# Reshaping a minibinder against a putative pterin-4-alpha-carbinolamine dehydratase

The target, a putative pterin-4-alpha-carbinolamine dehydratase from Flavobacteriaceae: MTLLTQDAIEKKLLRFPDWEYYENAIHVEFEFDNFKDCFSAMSRIAFECEAQNHHPNWTNVYNILTISLSTHSANGVTEKDFKLAEAIETIVEVQE

The starting binder, 63 residues long: MAKRRVPTSLDNPEYKILRKRLRRFKAYFPKNPKSGKDEEKAFKIYLKLKKPLKELYDKLRKQ

The predicted pose of the binder on its target:
């Protein structure tokens, strides 16, 4: 998997309005209505992570989910991170 | 329905303002670019908006 340059990362982020690049990763934070919705989203995201064989660094505190994506083997951000980010946005958007 | 928010580690009033401006710009960016020229123009503006945000981020992380 090819490491993306900072310019390539920032250009891709034009299509991910809520994600930011810093500390060698892309980041987002979601606030759900309650813990149950947050955990449900995490469970659905977890199945997608297994399907893609790519997993986030994430933290959940009550209804807040913080996600950081990077590719450790490449020591940075790759296309895999953006593929997972796209799936995460789809999952979170359809959760109602 | 999930809300997108500034990560807790960057909960700074000035950072939030700068991030909000950047997010608003990205919301107007065409999702279906018809030419690379339009995308390059958008990217140049994005970088100008991103510069003060990155500078502030660097200052906050050095504290």
């Amino acid at each position: 998997m090819t490491l993306l340059t900072q310019d390539a990362i920032e250009k891709k982020l034009l299509r991910f309005p809520d994600w930011e690049y810093y500390e060698n990763a892309i980041h987002v934070e979601f606030e759900f209505d309650n813990f149950k919705d947050c955990f449900s989203a995490m469970s659905r995201i977890a199945f997608e992570c297994e399907a893609q064989n790519h997993h986030p660094n994430w933290t959940n505190v009550y209804n807040i989910l913080t996600i950081s994506l990077s590719t450790h083997s490449a020591n940075g951000v790759t296309e895999k991170d953006f593929k997972l980010a796209e799936a995460i946005e789809t999952i979170v958007e359809v959760q109602e | 329905m999930a809300k997108r928010r500034v990560p807790t580690s960057l909960d700074n009033p000035e950072y939030k303002i700068l991030r909000k401006r950047l997010r608003r710009f990205k919301a107007y960016f065409p999702k279906n670019p018809k030419s690379g020229k339009d995308e390059e123009k958008a990217f140049k503006i994005y970088l100008k908006l991103k510069k003060p945000l990155k500078e502030l981020y660097d200052k906050l992380r050095k504290q």

The site runs from a target helix bearing E10, K11, L14 and R15, through a loop containing P17 and D18, to strands bearing E20, Y22, E29 and E31. The binder lays two helices over this largely acidic surface and extends its N-terminal loop along the strand at E29 and E31. All structures and binding effects here are computed and would need experimental confirmation.

## Step 1: F43L

With F43L, predicted binding is essentially unaffected. Leucine loses the ring's contact with target D7 but still covers E10, K11 and L14, so a smaller hydrophobe seems sufficient. The starting design remains the incumbent, the best so far.

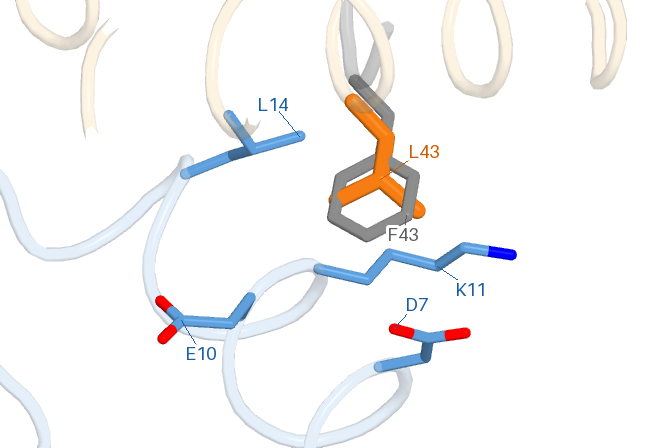
F43L beside target D7, E10, K11 and L14, with the old side chain gray, the new one orange and target residues blue. In every panel, a dashed line is a polar contact in that particular model; some don't hold up in repeat predictions, and the text doesn't count them.

## Step 2: P30I

The binder bearing P30I far outperforms the incumbent in prediction, and replaces it. Proline makes no lasting contact, whereas isoleucine rests against target R15 and P17, and binder E39 gains a salt bridge to R15. The gain plausibly comes from covering nonpolar surface, perhaps helped by removing a proline from the first helix.

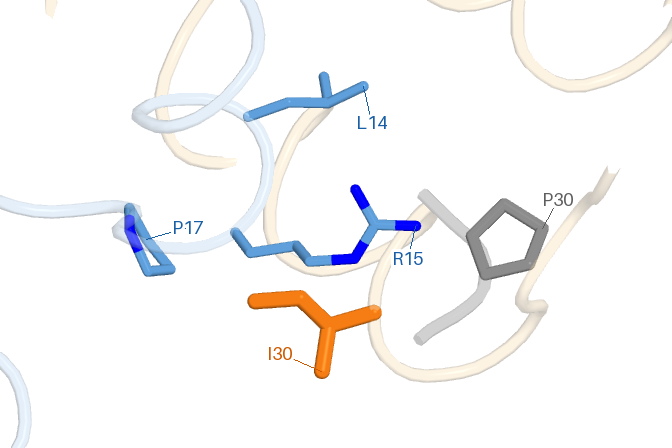
P30I with target L14, R15 and P17.

## Step 3: P7M

The P7M mutant preserves predicted binding and is not kept. Proline only grazes target Y22 and E29; methionine lies against both and reaches H27 and T66. Binder R5 loses its packing against target E31, which may offset the added contact.

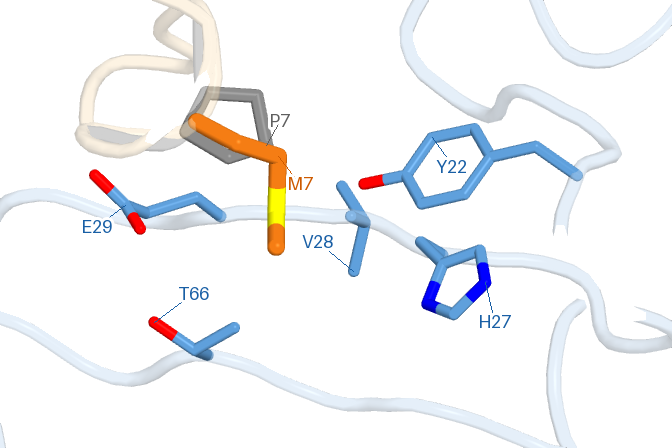
P7M with target Y22, H27, V28, E29 and T66.

## Step 4: R19F and Y57R

The predicted affinity conferred by R19F and Y57R exceeds the incumbent's, and both are carried forward. F19 gives up arginine's salt bridge to target E20 and hydrogen bond to the D18 backbone, and lies against both residues instead. R57 now pairs with E20, keeping contact with target Y22 but losing tyrosine's hydrogen bond to E23. E20 thus retains a positive partner, though neither substitution can be credited alone.

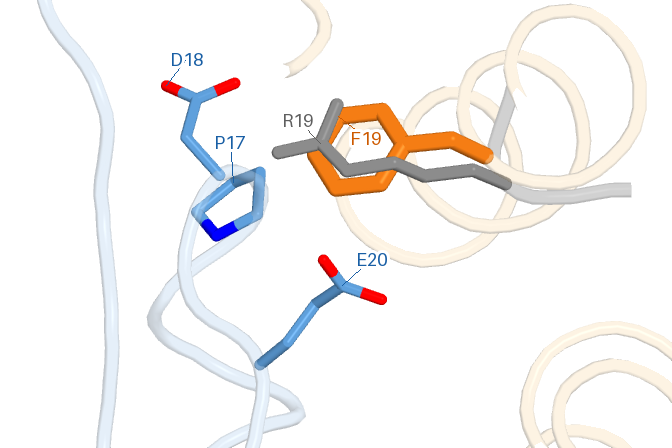
R19F with target P17, D18 and E20.

## Step 5: Y15K, F43E and L47K

The computed verdict on Y15K, F43E and L47K is strongly destabilizing for binding, so the incumbent stays. The binder shifts, position 15 loses its hydrogen bond to target E20, and neither new lysine finds a lasting partner. E43 pairs with target K11 but abandons the packing over D7, E10 and L14. Since leucine is tolerated there, lost hydrophobic cover is a reasonable suspect.

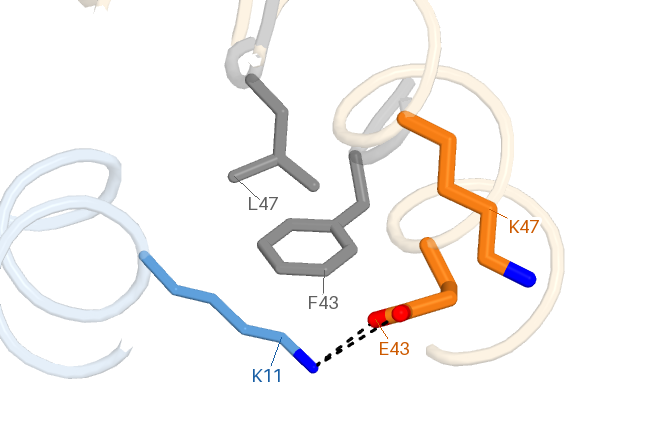
F43E and L47K near target K11, with the old binder laid onto the new pose.

## Step 6: Y46L and K50R

Carrying Y46L and K50R, the modelled complex appears far less stable, and the pair is dropped. In the incumbent, Y46 hydrogen-bonds to target E10 and covers L14, while K50 forms a salt bridge with E10. The variant cannot be placed reliably, so disruption around E10 is only an inference.

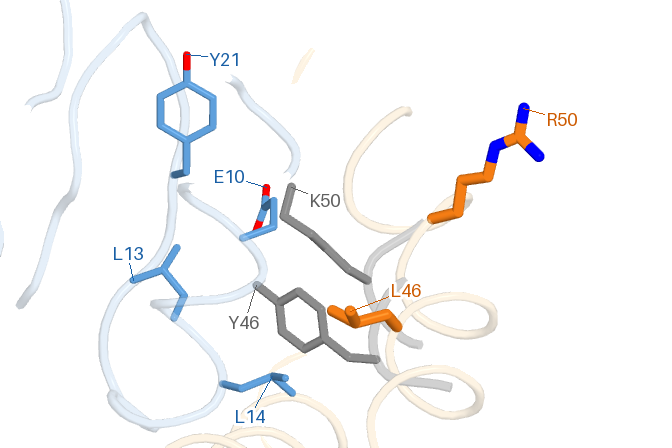
Y46L and K50R with target E10, L13, L14 and Y21, the variant laid onto the earlier design's pose.

## Step 7: A2N

A2N leaves predicted binding about where it was and is not retained. Alanine's packing against target F32 and V92 gives way to a backbone hydrogen bond with E96, apparently an even trade.

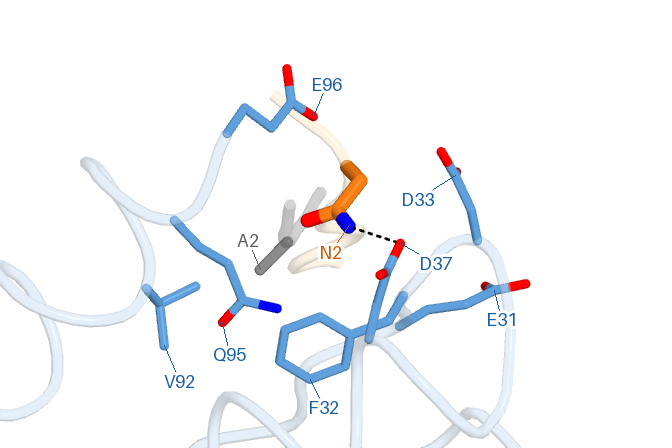
A2N with target residues including F32, V92 and E96.

## Step 8: A42K

The binder bearing A42K is predicted to underperform the incumbent and is set aside. Both side chains only brush target L14, but binder F29 loses contact with target R15, and binder E40 loses its salt bridge to target K11. An added positive charge may sit poorly near those basic residues.

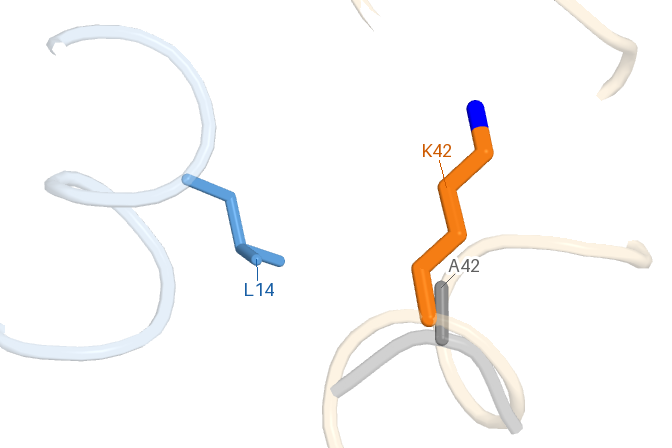
A42K beside target L14.

## Step 9: S9N

In the S9N mutant, computed binding is preserved, and the incumbent stands. Serine skims target E29, and asparagine skims E29 and Y22; neither engages the surface firmly.

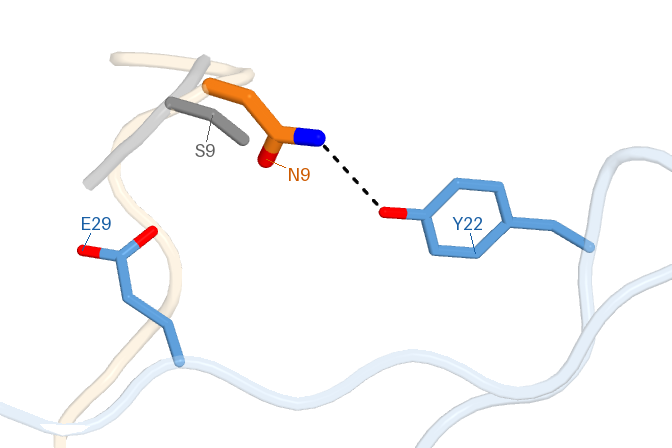
S9N with target Y22 and E29.

## Step 10: P33E

The affinity expected from P33E exceeds the incumbent's, and the substitution is adopted. Proline has no persistent contact at this stage, whereas glutamate forms a salt bridge with target R15. Binder E39 and A42 also settle against target K11 and L14, respectively. An acid seems well matched to this basic corner of the site.

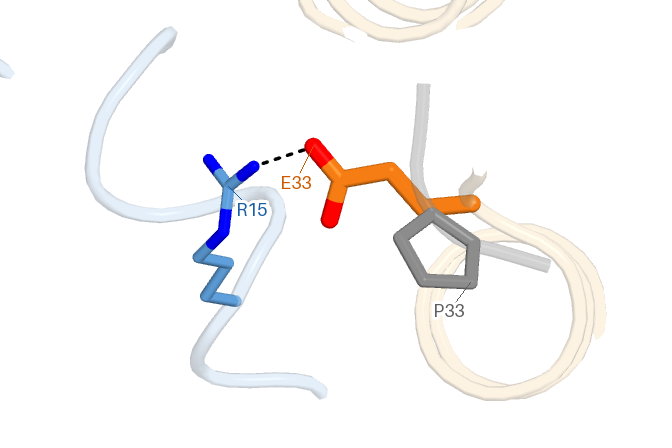
P33E beside target R15.

## Step 11: A42W and Y46R

Together, A42W and Y46R are predicted to be severely destabilizing for binding, and neither is kept. No trustworthy pose emerges. In the incumbent both positions touch target L14, so tryptophan may crowd that surface, while arginine removes the ring that covers it and hydrogen-bonds to E10.

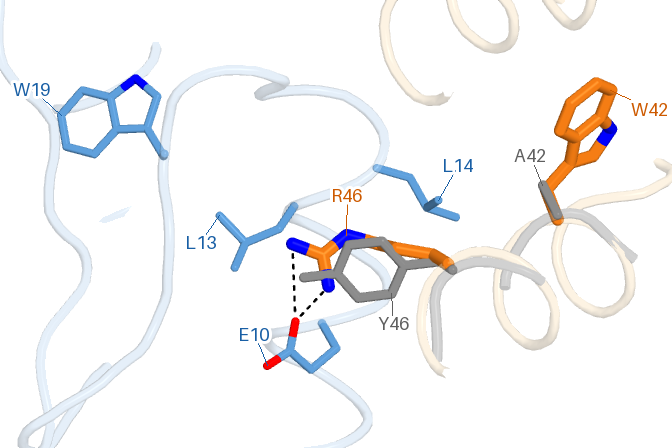
A42W and Y46R with target E10, L13, L14 and W19.

## Step 12: M1I, I30V and Y46F

With M1I, I30V and Y46F, the complex appears much less stable in the model, and the incumbent holds. F46 still covers target E10 and L14 but lacks the hydroxyl that bonds to E10. V30 keeps target R15 but no longer reaches P17. I1 contacts target Q95, and the N-terminal loop rearranges, costing binder R4 its salt bridge to target E89. Any of these could contribute.

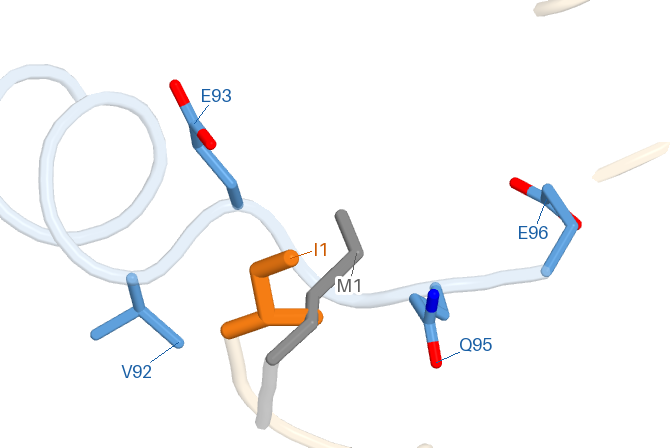
M1I with target V92, E93, Q95 and E96.

## Step 13: K48E

As for K48E, predicted binding is unaffected, and it is not carried forward. Neither residue holds a contact with the target, which probably explains why reversing the charge matters so little.

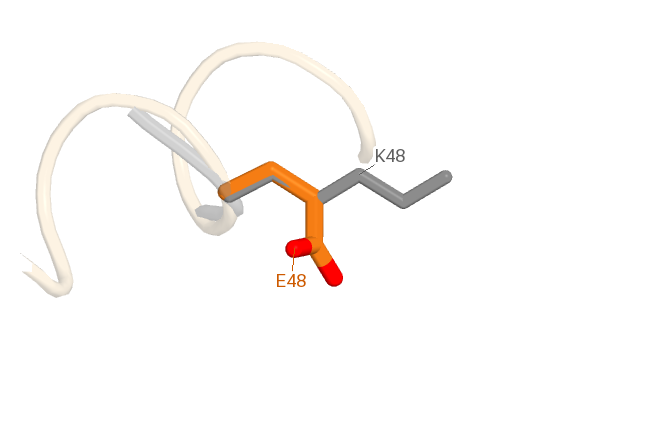
K48E, with no target residue close enough to be drawn.

## Step 14: K54A

The binder bearing K54A performs like the incumbent in prediction and does not displace it. Neither side chain engages the target steadily. A hydrogen bond to the backbone of target Y21 passes from binder K50 to R57, and binder R5 loses its salt bridge to target E29, with little net effect.

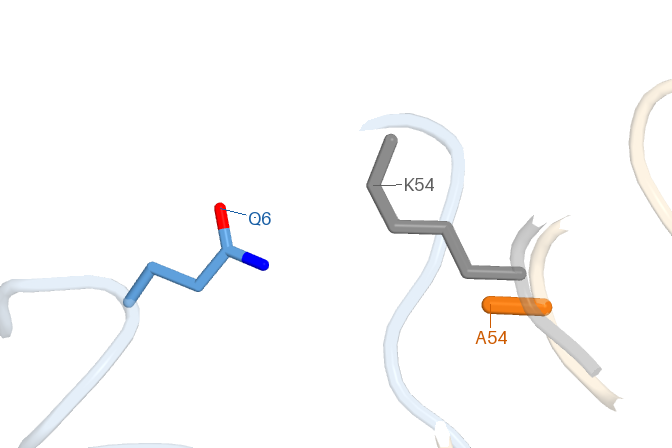
K54A near target Q6.

## Step 15: M1P, N12V and A27K

The mutant combining M1P, N12V and A27K shows enhanced predicted binding and becomes the incumbent. K27 lies against target P17, which alanine did not reach; P1 only grazes target D33, and V12 has no lasting partner. The N-terminal loop also resettles, with binder R5 regaining a backbone hydrogen bond to target E29 and binder P7 engaging target Y22 and H27. The credit cannot be divided among these substitutions.

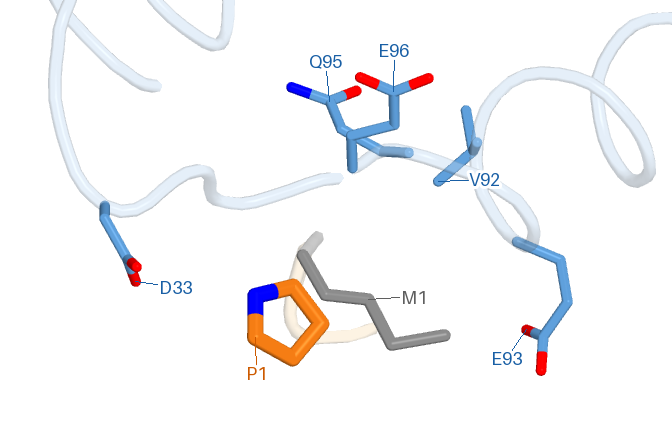
M1P with target D33, V92, E93, Q95 and E96.

## Step 16: R57E

The predicted affinity with R57E trails the incumbent's, so arginine stays. By now R57 pairs with target E23. Glutamate keeps the contact with target Y22 but loses that salt bridge, and binder K50 loses its hydrogen bond to the backbone of target Y21. Repulsion from target E20 and E23 is a likely contributor.

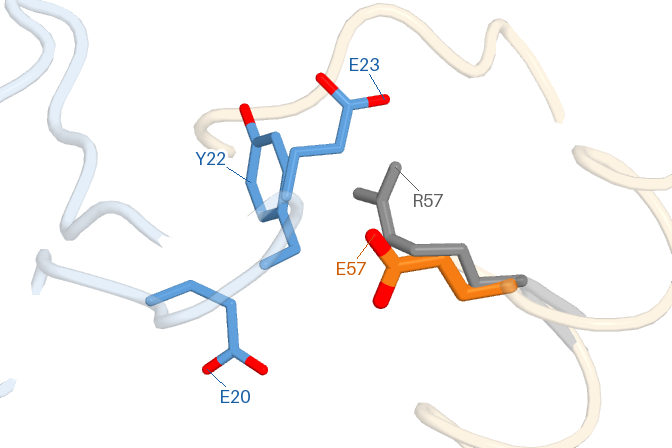
R57E with target E20, Y22 and E23.

## Step 17: P7A

P7A is computed to be neutral for binding and is not adopted. Proline's contacts with target Y22, H27 and V28 give way to alanine against E29. Binder K3 loses its backbone pairing with target E31, while binder A2 gains one with target E93. The loop seems to have comparable alternative placements.

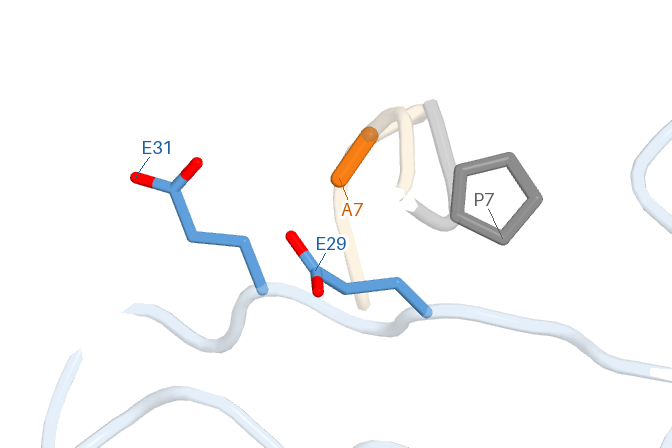
P7A with target E29 and E31, the old binder laid onto the new pose.

## Step 18: K26I

Carrying K26I, the modelled complex appears far less stable, and lysine is retained. Isoleucine still touches target L14 and P17 but cannot donate lysine's hydrogen bonds to the backbone of L13, F16 and W19. Binder P7 also loses its contacts. The lysine probably caps exposed carbonyls where the target helix ends, a job packing cannot do.

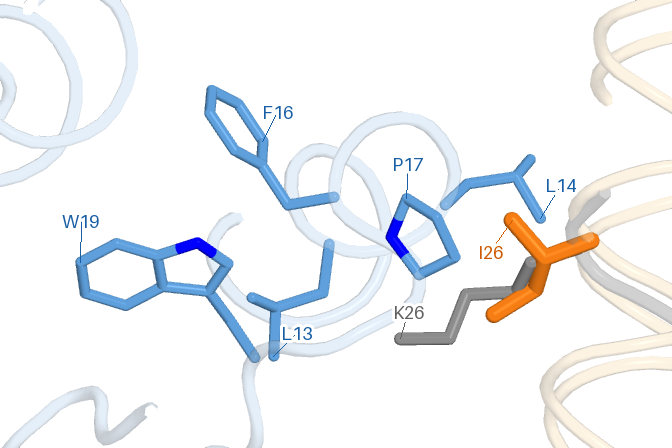
K26I with target L13, L14, F16, P17 and W19.

## The final design

The best design is that of step 15, carrying M1P, N12V, R19F, A27K, P30I, P33E and Y57R. It has a confidently modelled interface and is predicted to bind far better than the start.

Its sequence: PAKRRVPTSLDVPEYKILFKRLRRFKKYFIKNEKSGKDEEKAFKIYLKLKKPLKELRDKLRKQ

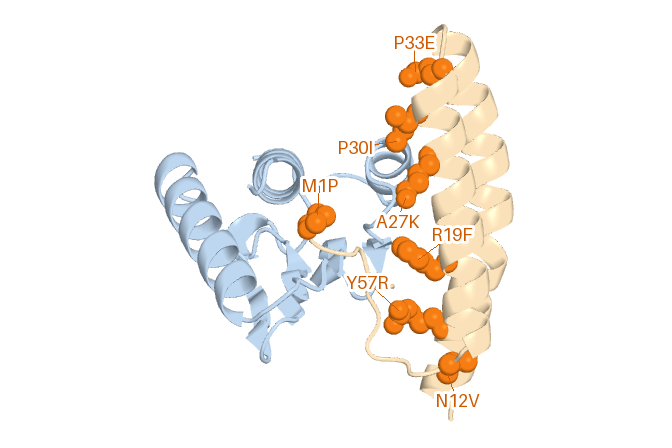
The final complex, with the target pale blue, the binder pale orange and side chains that differ from the start as orange spheres.

## What this target wants

The predictions favor a lysine at binder position 26 to bond with the target backbone, surrounded by nonpolar contacts: isoleucine at 30 against target R15 and P17, and phenylalanine or leucine at 43 over L14. Tyrosine at 46, bonded to target E10, looks worth keeping, although every unfavorable replacement came with other substitutions. F19 and K27 likewise have support only in combination.

Charges are favored where they match the local surface: glutamate at binder position 33 facing target R15, and arginine at 57 facing E20 and E23. Binder R4, R5, R23 and R61 also pair with target acids, but are untested. Positions 2, 7, 9, 48 and 54 tolerate the substitutions tried, without predicted gain.

The predictions argue against a hydrophobe in place of K26, an acid at 57 and lysine at 42, and, less directly, against bulk at 42 or charge at 43.